# Tuning a minibinder against a Terrisporobacter PdaC domain protein

The binder covered a mostly helical surface of its target, a deacetylase PdaC domain-containing protein from Terrisporobacter. Hydrophobic side chains lay alongside polar and charged ones in this patch, which also took in a short stretch of loop. All structures and effects on binding described here were computed, and none was measured in an experiment.

Target sequence: MKKLISLTLCFLLFFTNISYAQTTNISTSIKDLEIVRDKISLMVKEISGDKHIDISKFKEEVKCCESILATRANQLSKDYSNESNIELKAAYSSLLYVSSLYALSLNSIMVYMHNNSKSQYFIDICTTYRDGTLALDEIKLNF

Starting binder, 65 residues: MSTFRKIVREILEVYEEAKKNGDPPKEAETKEALRVLFDFMIEHYDELSEEDQDELDELFKKYLL

The two are predicted to dock like this:
């Protein structure tokens, strides 16, 4: 009886720690994606305004965001591969989807800034940003 | 012409061409882009020039309702 109760408590603590680590990884990924979301929003506001744009600082901001996304994608891919819980696997794949959409938005920013403002590239910035943000908001409702 | 108005006009050109060519996916794509641009600019409405405020109001009334 006491030995079985002790094993049960150890088993529960083990599952609690795994669940906490996985929930923390999701929360960290959401926070990093929100940072990128907000930086894309600010960059689009600057592109749409009349202030002079320092292109080299703009490129560094894009590269910073791309580094955040690359780090998150690598971790999310590992978490997905190692996860057996269906809902957590779905969360990881959904977060990867958001990451890929923001990466496309950032790439479209760079192409738009280099290619003399072709309107289709600006449209691509907006649509990938919106699709990524809608998907992120849906994930946040569950976590 | 302000940068904001130039961008709106350029997106609207893509939209009108899509309507002319019967391309509903492109129509939806361009309207989505206009909504995103509207959302970015409306947060700072009071900081916009009167010209840009009028453009934002007209964009909403004509295309986003």

On the binder's first helix, Thr3 and Phe4 hydrogen-bonded to the target segment from Ser48 to Asp50, while Ile7, Ile11 and Val14 together covered target Phe122 and Ile123. On its second helix, Lys26 and Glu29 hydrogen-bonded to target Gln120, and Ala33, Val36, Leu37 and Phe40 formed a nonpolar face. Salt bridges joined binder Glu32 to target Arg130 and binder Glu43 to target Lys45.

Each design introduced substitutions into the parent sequence, meaning the best binder up to that point.

## 1. Glutamate 32 to asparagine and valine 36 to isoleucine

This variant was predicted to be affinity-lowering, and the parent sequence was kept. Binder Glu32 had rested against target Thr127 and paired with Arg130, whereas the shorter, neutral asparagine held no lasting contact. Ile36 added target Ile123 and Thr127 to valine's partners, Cys126 and Arg130. The binder also shifted, and its Thr3 lost hydrogen bonding to target Asp50. Either the missing salt bridge or the added bulk could have been responsible.

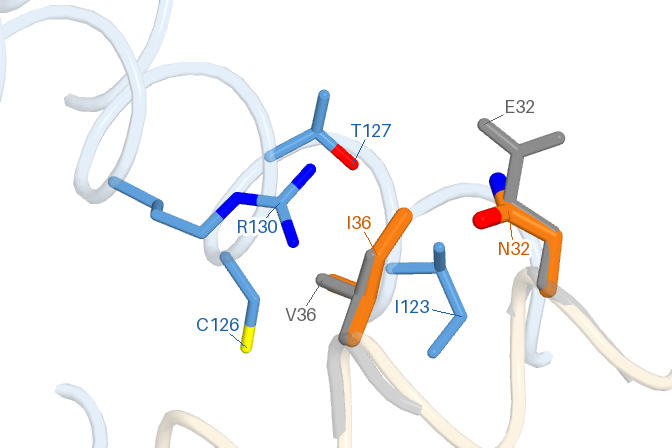
Valine 36 to isoleucine and glutamate 32 to asparagine, with the old binder laid onto the new pose, old side chains in gray, new ones in orange, and target Ile123, Cys126, Thr127 and Arg130 in blue. Here and below, any dashes link polar atoms that lie close in one sampled model; the text goes by what most predictions agree on, which may be fewer bonds.

## 2. Leucine 56 to alanine

With alanine in place of leucine 56, the binder's predicted affinity rose, and this design became the parent sequence. The position lay on the third helix, where neither side chain had a steady hold on the target. Elsewhere, binder His44 lost contact with target Lys45. The contacts did not explain the gain.

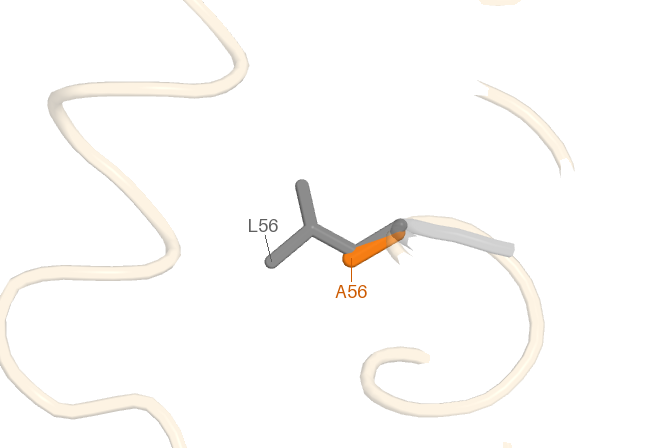
Leucine 56 to alanine, with no target residue near enough to draw.

## 3. Lysine 26 to glutamine and arginine 35 to phenylalanine

These substitutions badly hurt predicted binding and were dropped. Gln26 preserved the hydrogen bond to target Gln120. Further along the second helix, Phe35 leaned against target Arg130, where arginine had made no steady contact. Binder Glu29 moved from target Ile123 to Thr127, and binder Phe40 lost target Tyr129. This design alone could not show which substitution did the damage.

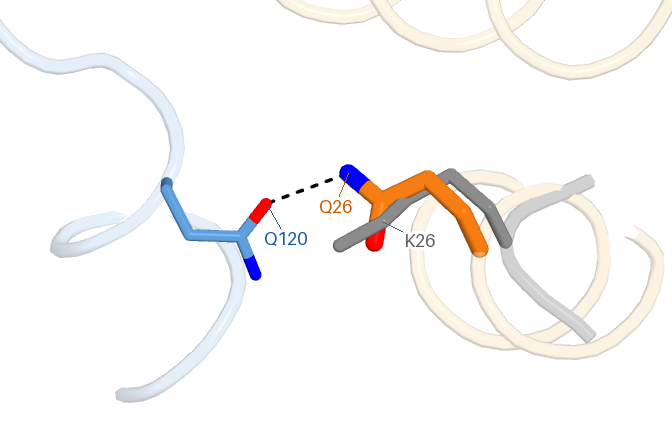
Lysine 26 to glutamine beside target Gln120.

## 4. Glutamate 10 to glycine and valine 36 to tyrosine

Against the parent sequence, this variant lost on predicted affinity. Binder Glu10 had only grazed target Asn116 and Ser119, and glycine made a backbone hydrogen bond to the latter. Tyr36 kept target Cys126 but left Arg130 for Val44 and Tyr129, both of which binder Phe40 lost, along with target Ser41. The new ring may have competed with Phe40 for space, although glycine could also have destabilized the first helix.

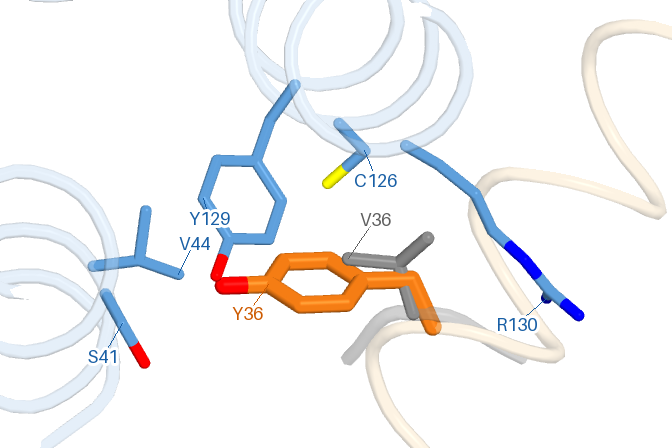
Valine 36 to tyrosine among target Ser41, Val44, Cys126, Tyr129 and Arg130.

## 5. Glutamate 32 to tyrosine and valine 36 to tyrosine

The double tyrosine variant was predicted to be strongly affinity-lowering. The binder could not be placed reliably on the target, so its new contacts were unknown. In the parent sequence, both positions had touched target Arg130 from neighboring helical turns. Removing the charge partner while adding large rings plausibly spoiled that fit.

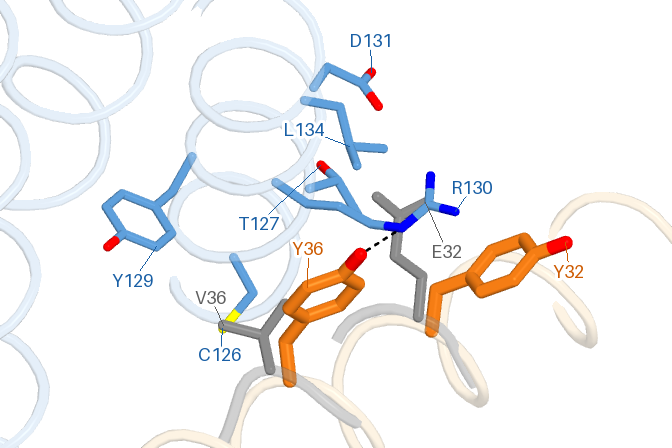
Valine 36 to tyrosine and glutamate 32 to tyrosine, drawn with target Cys126, Thr127, Tyr129, Arg130 and Asp131.

## 6. Lysine 26 to arginine and phenylalanine 40 to tyrosine

When the binder carried this pair, its computed affinity fell sharply. Arg26 still hydrogen-bonded to target Gln120. Binder Phe40 had spanned target Ser41, Val44, Lys45 and Tyr129, but tyrosine retained only Ser41 and Val44. Its hydroxyl adds length and polarity, which this site may not have accommodated, though the arginine could have contributed too.

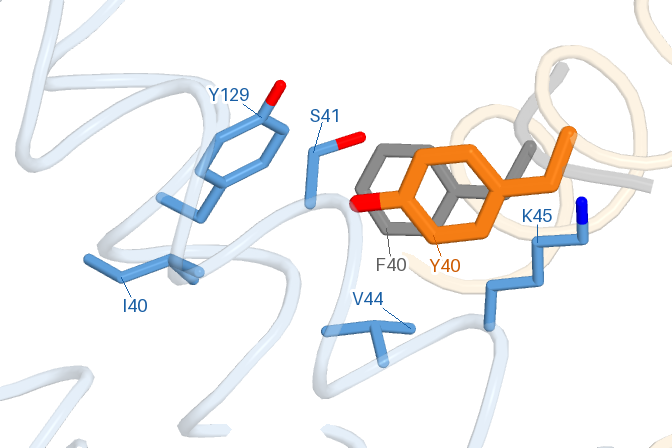
Phenylalanine 40 to tyrosine near target Ser41, Val44, Lys45 and Tyr129.

## 7. Arginine 35 to phenylalanine

On its own, this substitution severely hurt modeled binding. Binder Arg35 had no steady partner on the target, and phenylalanine merely brushed target Arg130, so the contacts left the size of the loss unexplained. The result did suggest that Phe35 was enough to account for the outcome of design 3.

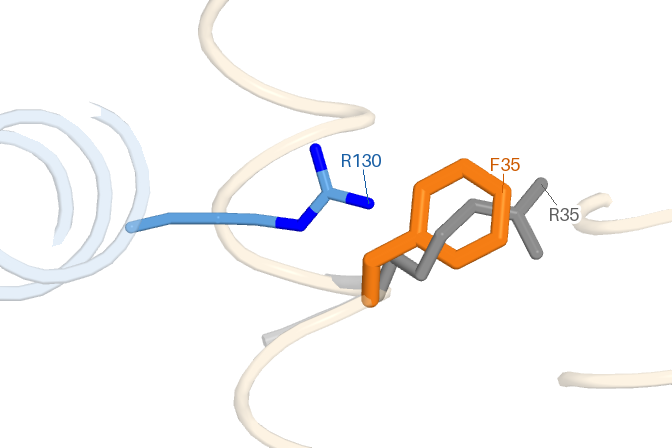
Arginine 35 to phenylalanine beside target Arg130.

## 8. Phenylalanine 4 to tyrosine and phenylalanine 40 to tyrosine

This variant lost heavily to the parent sequence on predicted affinity. Binder position 4 kept its backbone hydrogen bond to target Ser48, an interaction that does not use the side chain. Tyr40 held only target Lys45, giving up Ser41, Val44 and Tyr129. The resemblance to design 6 cast suspicion on tyrosine at position 40, although neither design isolated it.

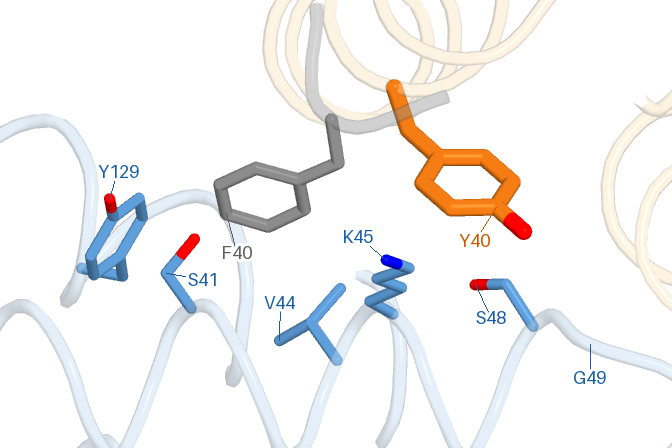
Phenylalanine 40 to tyrosine with target Ser41, Val44, Lys45, Ser48 and Tyr129.

## 9. Threonine 3 to lysine and glutamate 29 to lysine

The double lysine variant was computed to be affinity-lowering. Binder Lys3 gained a hydrogen bond to the backbone of target Ile47 and kept its own backbone bond to Asp50, but lost threonine's side-chain bonds to target Gly49 and Asp50. Lys29 touched target Thr127 in place of Gln120 and Ile123, and binder Lys26 also let go of Gln120. Removing a negative charge near target Asp124 apparently did not make up for these losses.

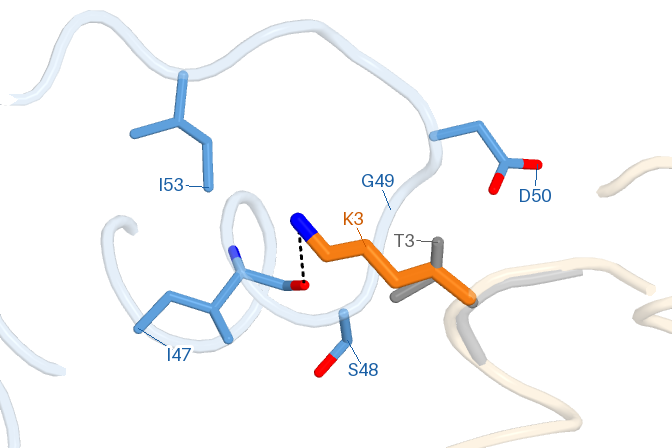
Threonine 3 to lysine beside target Ile47, Ser48, Gly49 and Asp50.

## 10. Isoleucine 42 to valine

With valine replacing isoleucine 42, predicted affinity held steady, and the parent sequence stayed as it was. Neither residue at this second-helix position made sustained contact with the target, consistent with the loss of a methyl group mattering little.

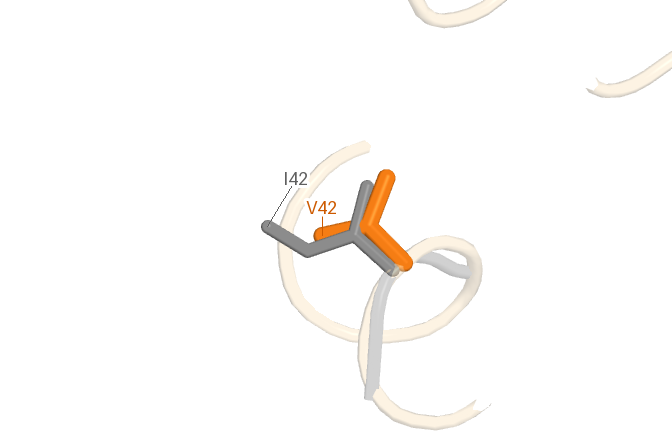
Isoleucine 42 to valine, with no target residue close enough to show.

## 11. Lysine 26 to glutamine

This substitution was neutral for predicted binding and was not carried forward. Glutamine, like lysine, hydrogen-bonded to target Gln120, and binder Glu29 gained contact with target Thr127. The positive charge at position 26 therefore seemed dispensable, which further implicated Phe35 in design 3.

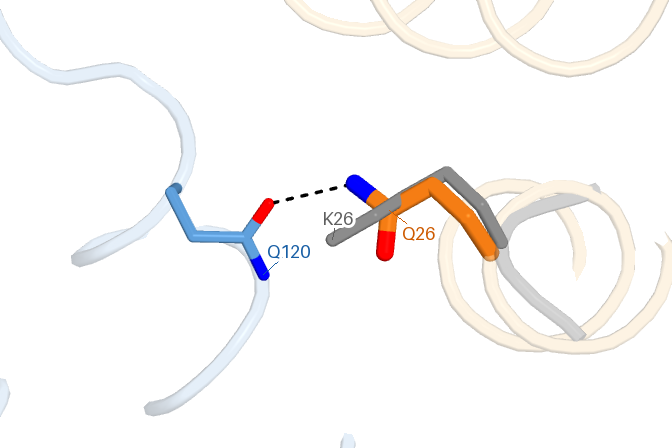
Lysine 26 to glutamine, shown with target Gln120.

## 12. Proline 25 to lysine

Against the parent sequence, the lysine variant tied on modeled affinity and was not adopted. Binder position 25 sat near the start of the second helix, and neither residue engaged the target steadily. That may be why exchanging a rigid ring for a flexible, charged chain made so little difference.

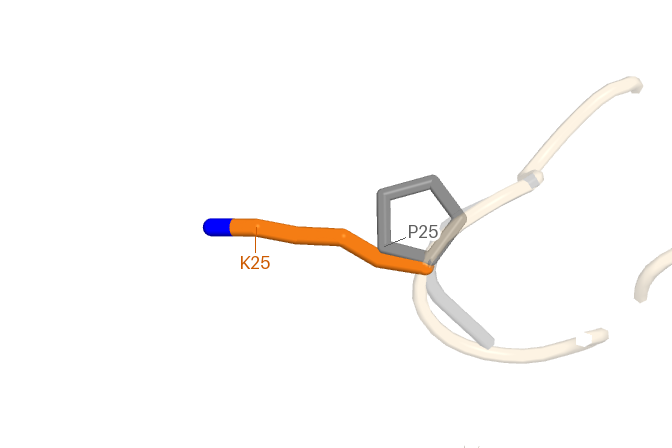
Proline 25 to lysine, with no target residue within drawing range.

## 13. Glutamate 43 to arginine

This charge reversal was predicted to be affinity-preserving, and the parent sequence was retained. Binder position 43 exchanged its salt bridge with target Lys45 for a hydrogen bond to target Ser41. Meanwhile, binder Met41 settled against target Lys45 and Ser48, and binder His44 regained Lys45. These new contacts may have offset the lost charge pair.

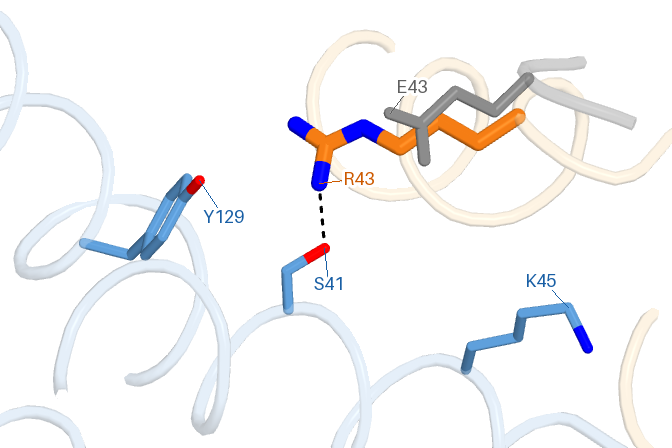
Glutamate 43 to arginine near target Ser41, Lys45 and Tyr129.

## 14. Leucine 37 to methionine

When the binder carried methionine at position 37, its expected affinity fell. Both side chains lay against target Phe122, but branched leucine may have fitted the ring more snugly than flexible methionine. Elsewhere, binder Arg35 approached the like charge of target Arg130, while binder Asp52 drew away from target Asp50. The contacts gave no single clear cause.

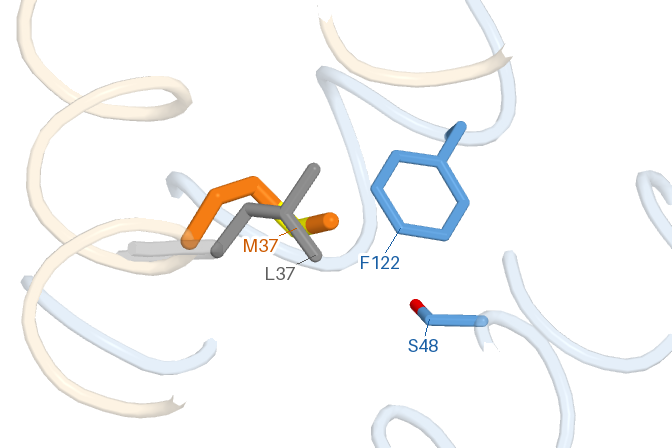
Leucine 37 to methionine with target Ser48 and Phe122.

## 15. Valine 36 to alanine

This substitution greatly hurt predicted binding. Alanine still touched target Cys126 and Arg130 and added Thr127, and binder Asp39 gained a salt bridge to Arg130. However, binder Thr3 lost its hydrogen bonds to target Asp50, and binder Ile11 parted from target Phe122. Valine's bulk may have helped seat the second helix so that the first could also meet the target.

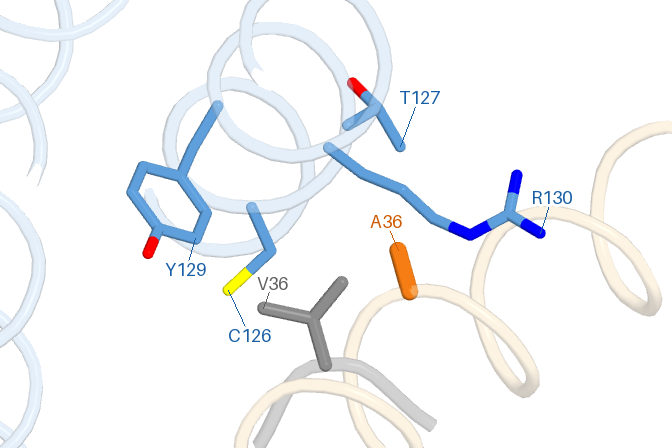
Valine 36 to alanine among target Cys126, Thr127, Tyr129 and Arg130.

## 16. Valine 14 to alanine and phenylalanine 40 to valine

This variant won on predicted affinity and became the new parent sequence. Binder Ala14 only skimmed target Ile123, against which valine had rested. Val40 kept target Ser41, Val44 and Lys45 but not Tyr129, and binder Thr3 lost its bond to the backbone of target Gly49. In return, binder Met41 came against target Lys45 and Ser48. A smaller nonpolar residue at position 40 may have let the helix sit closer, which would fit the poor results with tyrosine, but neither substitution was tested alone.

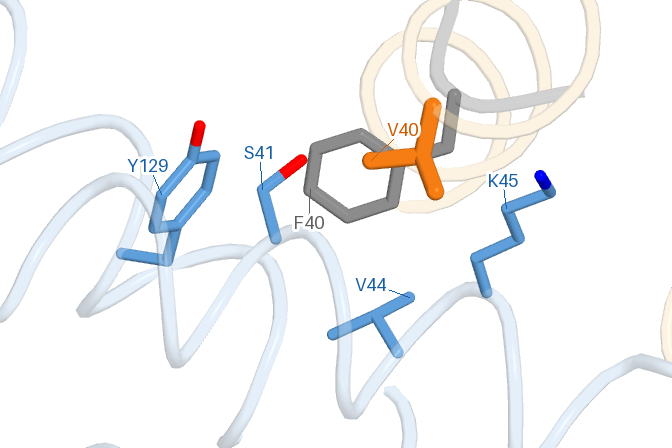
Phenylalanine 40 to valine with target Ser41, Val44, Lys45 and Tyr129.

## 17. Glutamate 10 to tyrosine

This variant was predicted to be affinity-lowering and was set aside. Binder Glu10 had made glancing contact with target Ser119, and tyrosine reached target Asn116 and Ser119 just as lightly. Binder His44 gained contact with target Lys45. These small differences did not account for the loss.

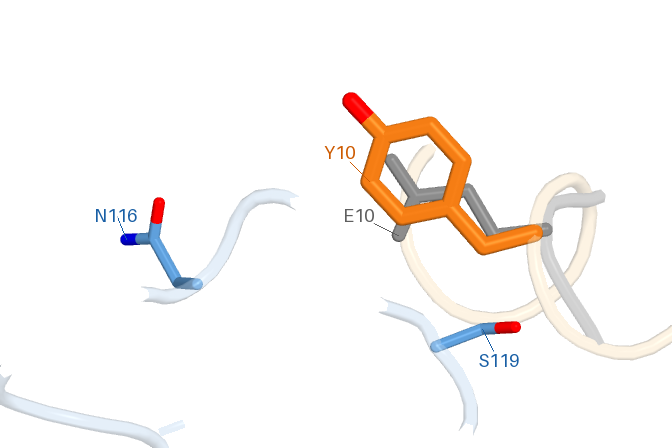
Glutamate 10 to tyrosine beside target Asn116 and Ser119.

## The final design and what the target favored

Design 16 was the best overall, with predicted binding far better than that of the starting binder. It carried leucine 56 to alanine, valine 14 to alanine and phenylalanine 40 to valine.

Final binder: MSTFRKIVREILEAYEEAKKNGDPPKEAETKEALRVLFDVMIEHYDELSEEDQDEADELFKKYLL

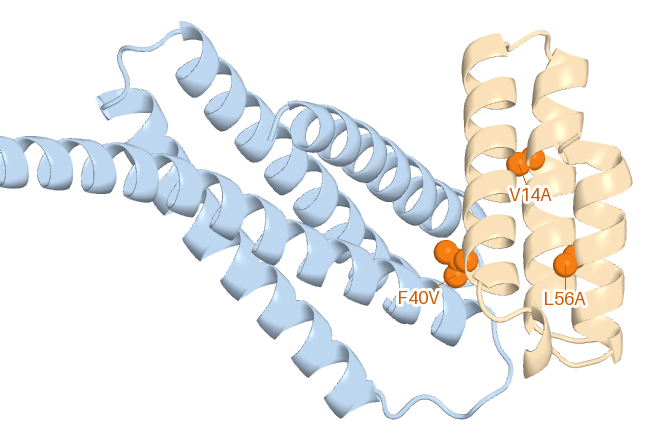
The whole final complex, with the target in pale blue, the binder in pale orange and the side chains that differ from the start as orange spheres.

The predictions favored a closely fitted, aliphatic binding face. Binder Ile7, Ile11 and Leu37 gathered around target Phe122, and binder Ala33 lay against target Ile123 and Cys126. Binder position 36, facing target Cys126, Tyr129 and Arg130, did best as valine. Valine also served at binder position 40, opposite target Ser41, Val44 and Lys45, at least in combination with Ala14 and with Met41 extending the binder's contact surface.

Around that face, the favored design kept polar partners. Binder Thr3 hydrogen-bonded to target Asp50, the backbone of binder Phe4 to target Ser48, and binder Lys26 and Glu29 to target Gln120, with glutamine an acceptable replacement for the lysine. Binder Glu32 paired with target Arg130. Target Lys45 ended up paired with binder Glu47, and its original salt bridge had appeared replaceable.

The predictions argued against alanine at binder position 36, methionine at 37, phenylalanine at 35 and tyrosine at 10. Less directly, because the evidence came from paired substitutions, they disfavored tyrosine at 36 or 40 and replacing Thr3, Glu29 or Glu32. Overall, they favored modestly sized nonpolar side chains against the target's helices, with the hydrogen bonds and the salt bridge to target Arg130 preserved around them.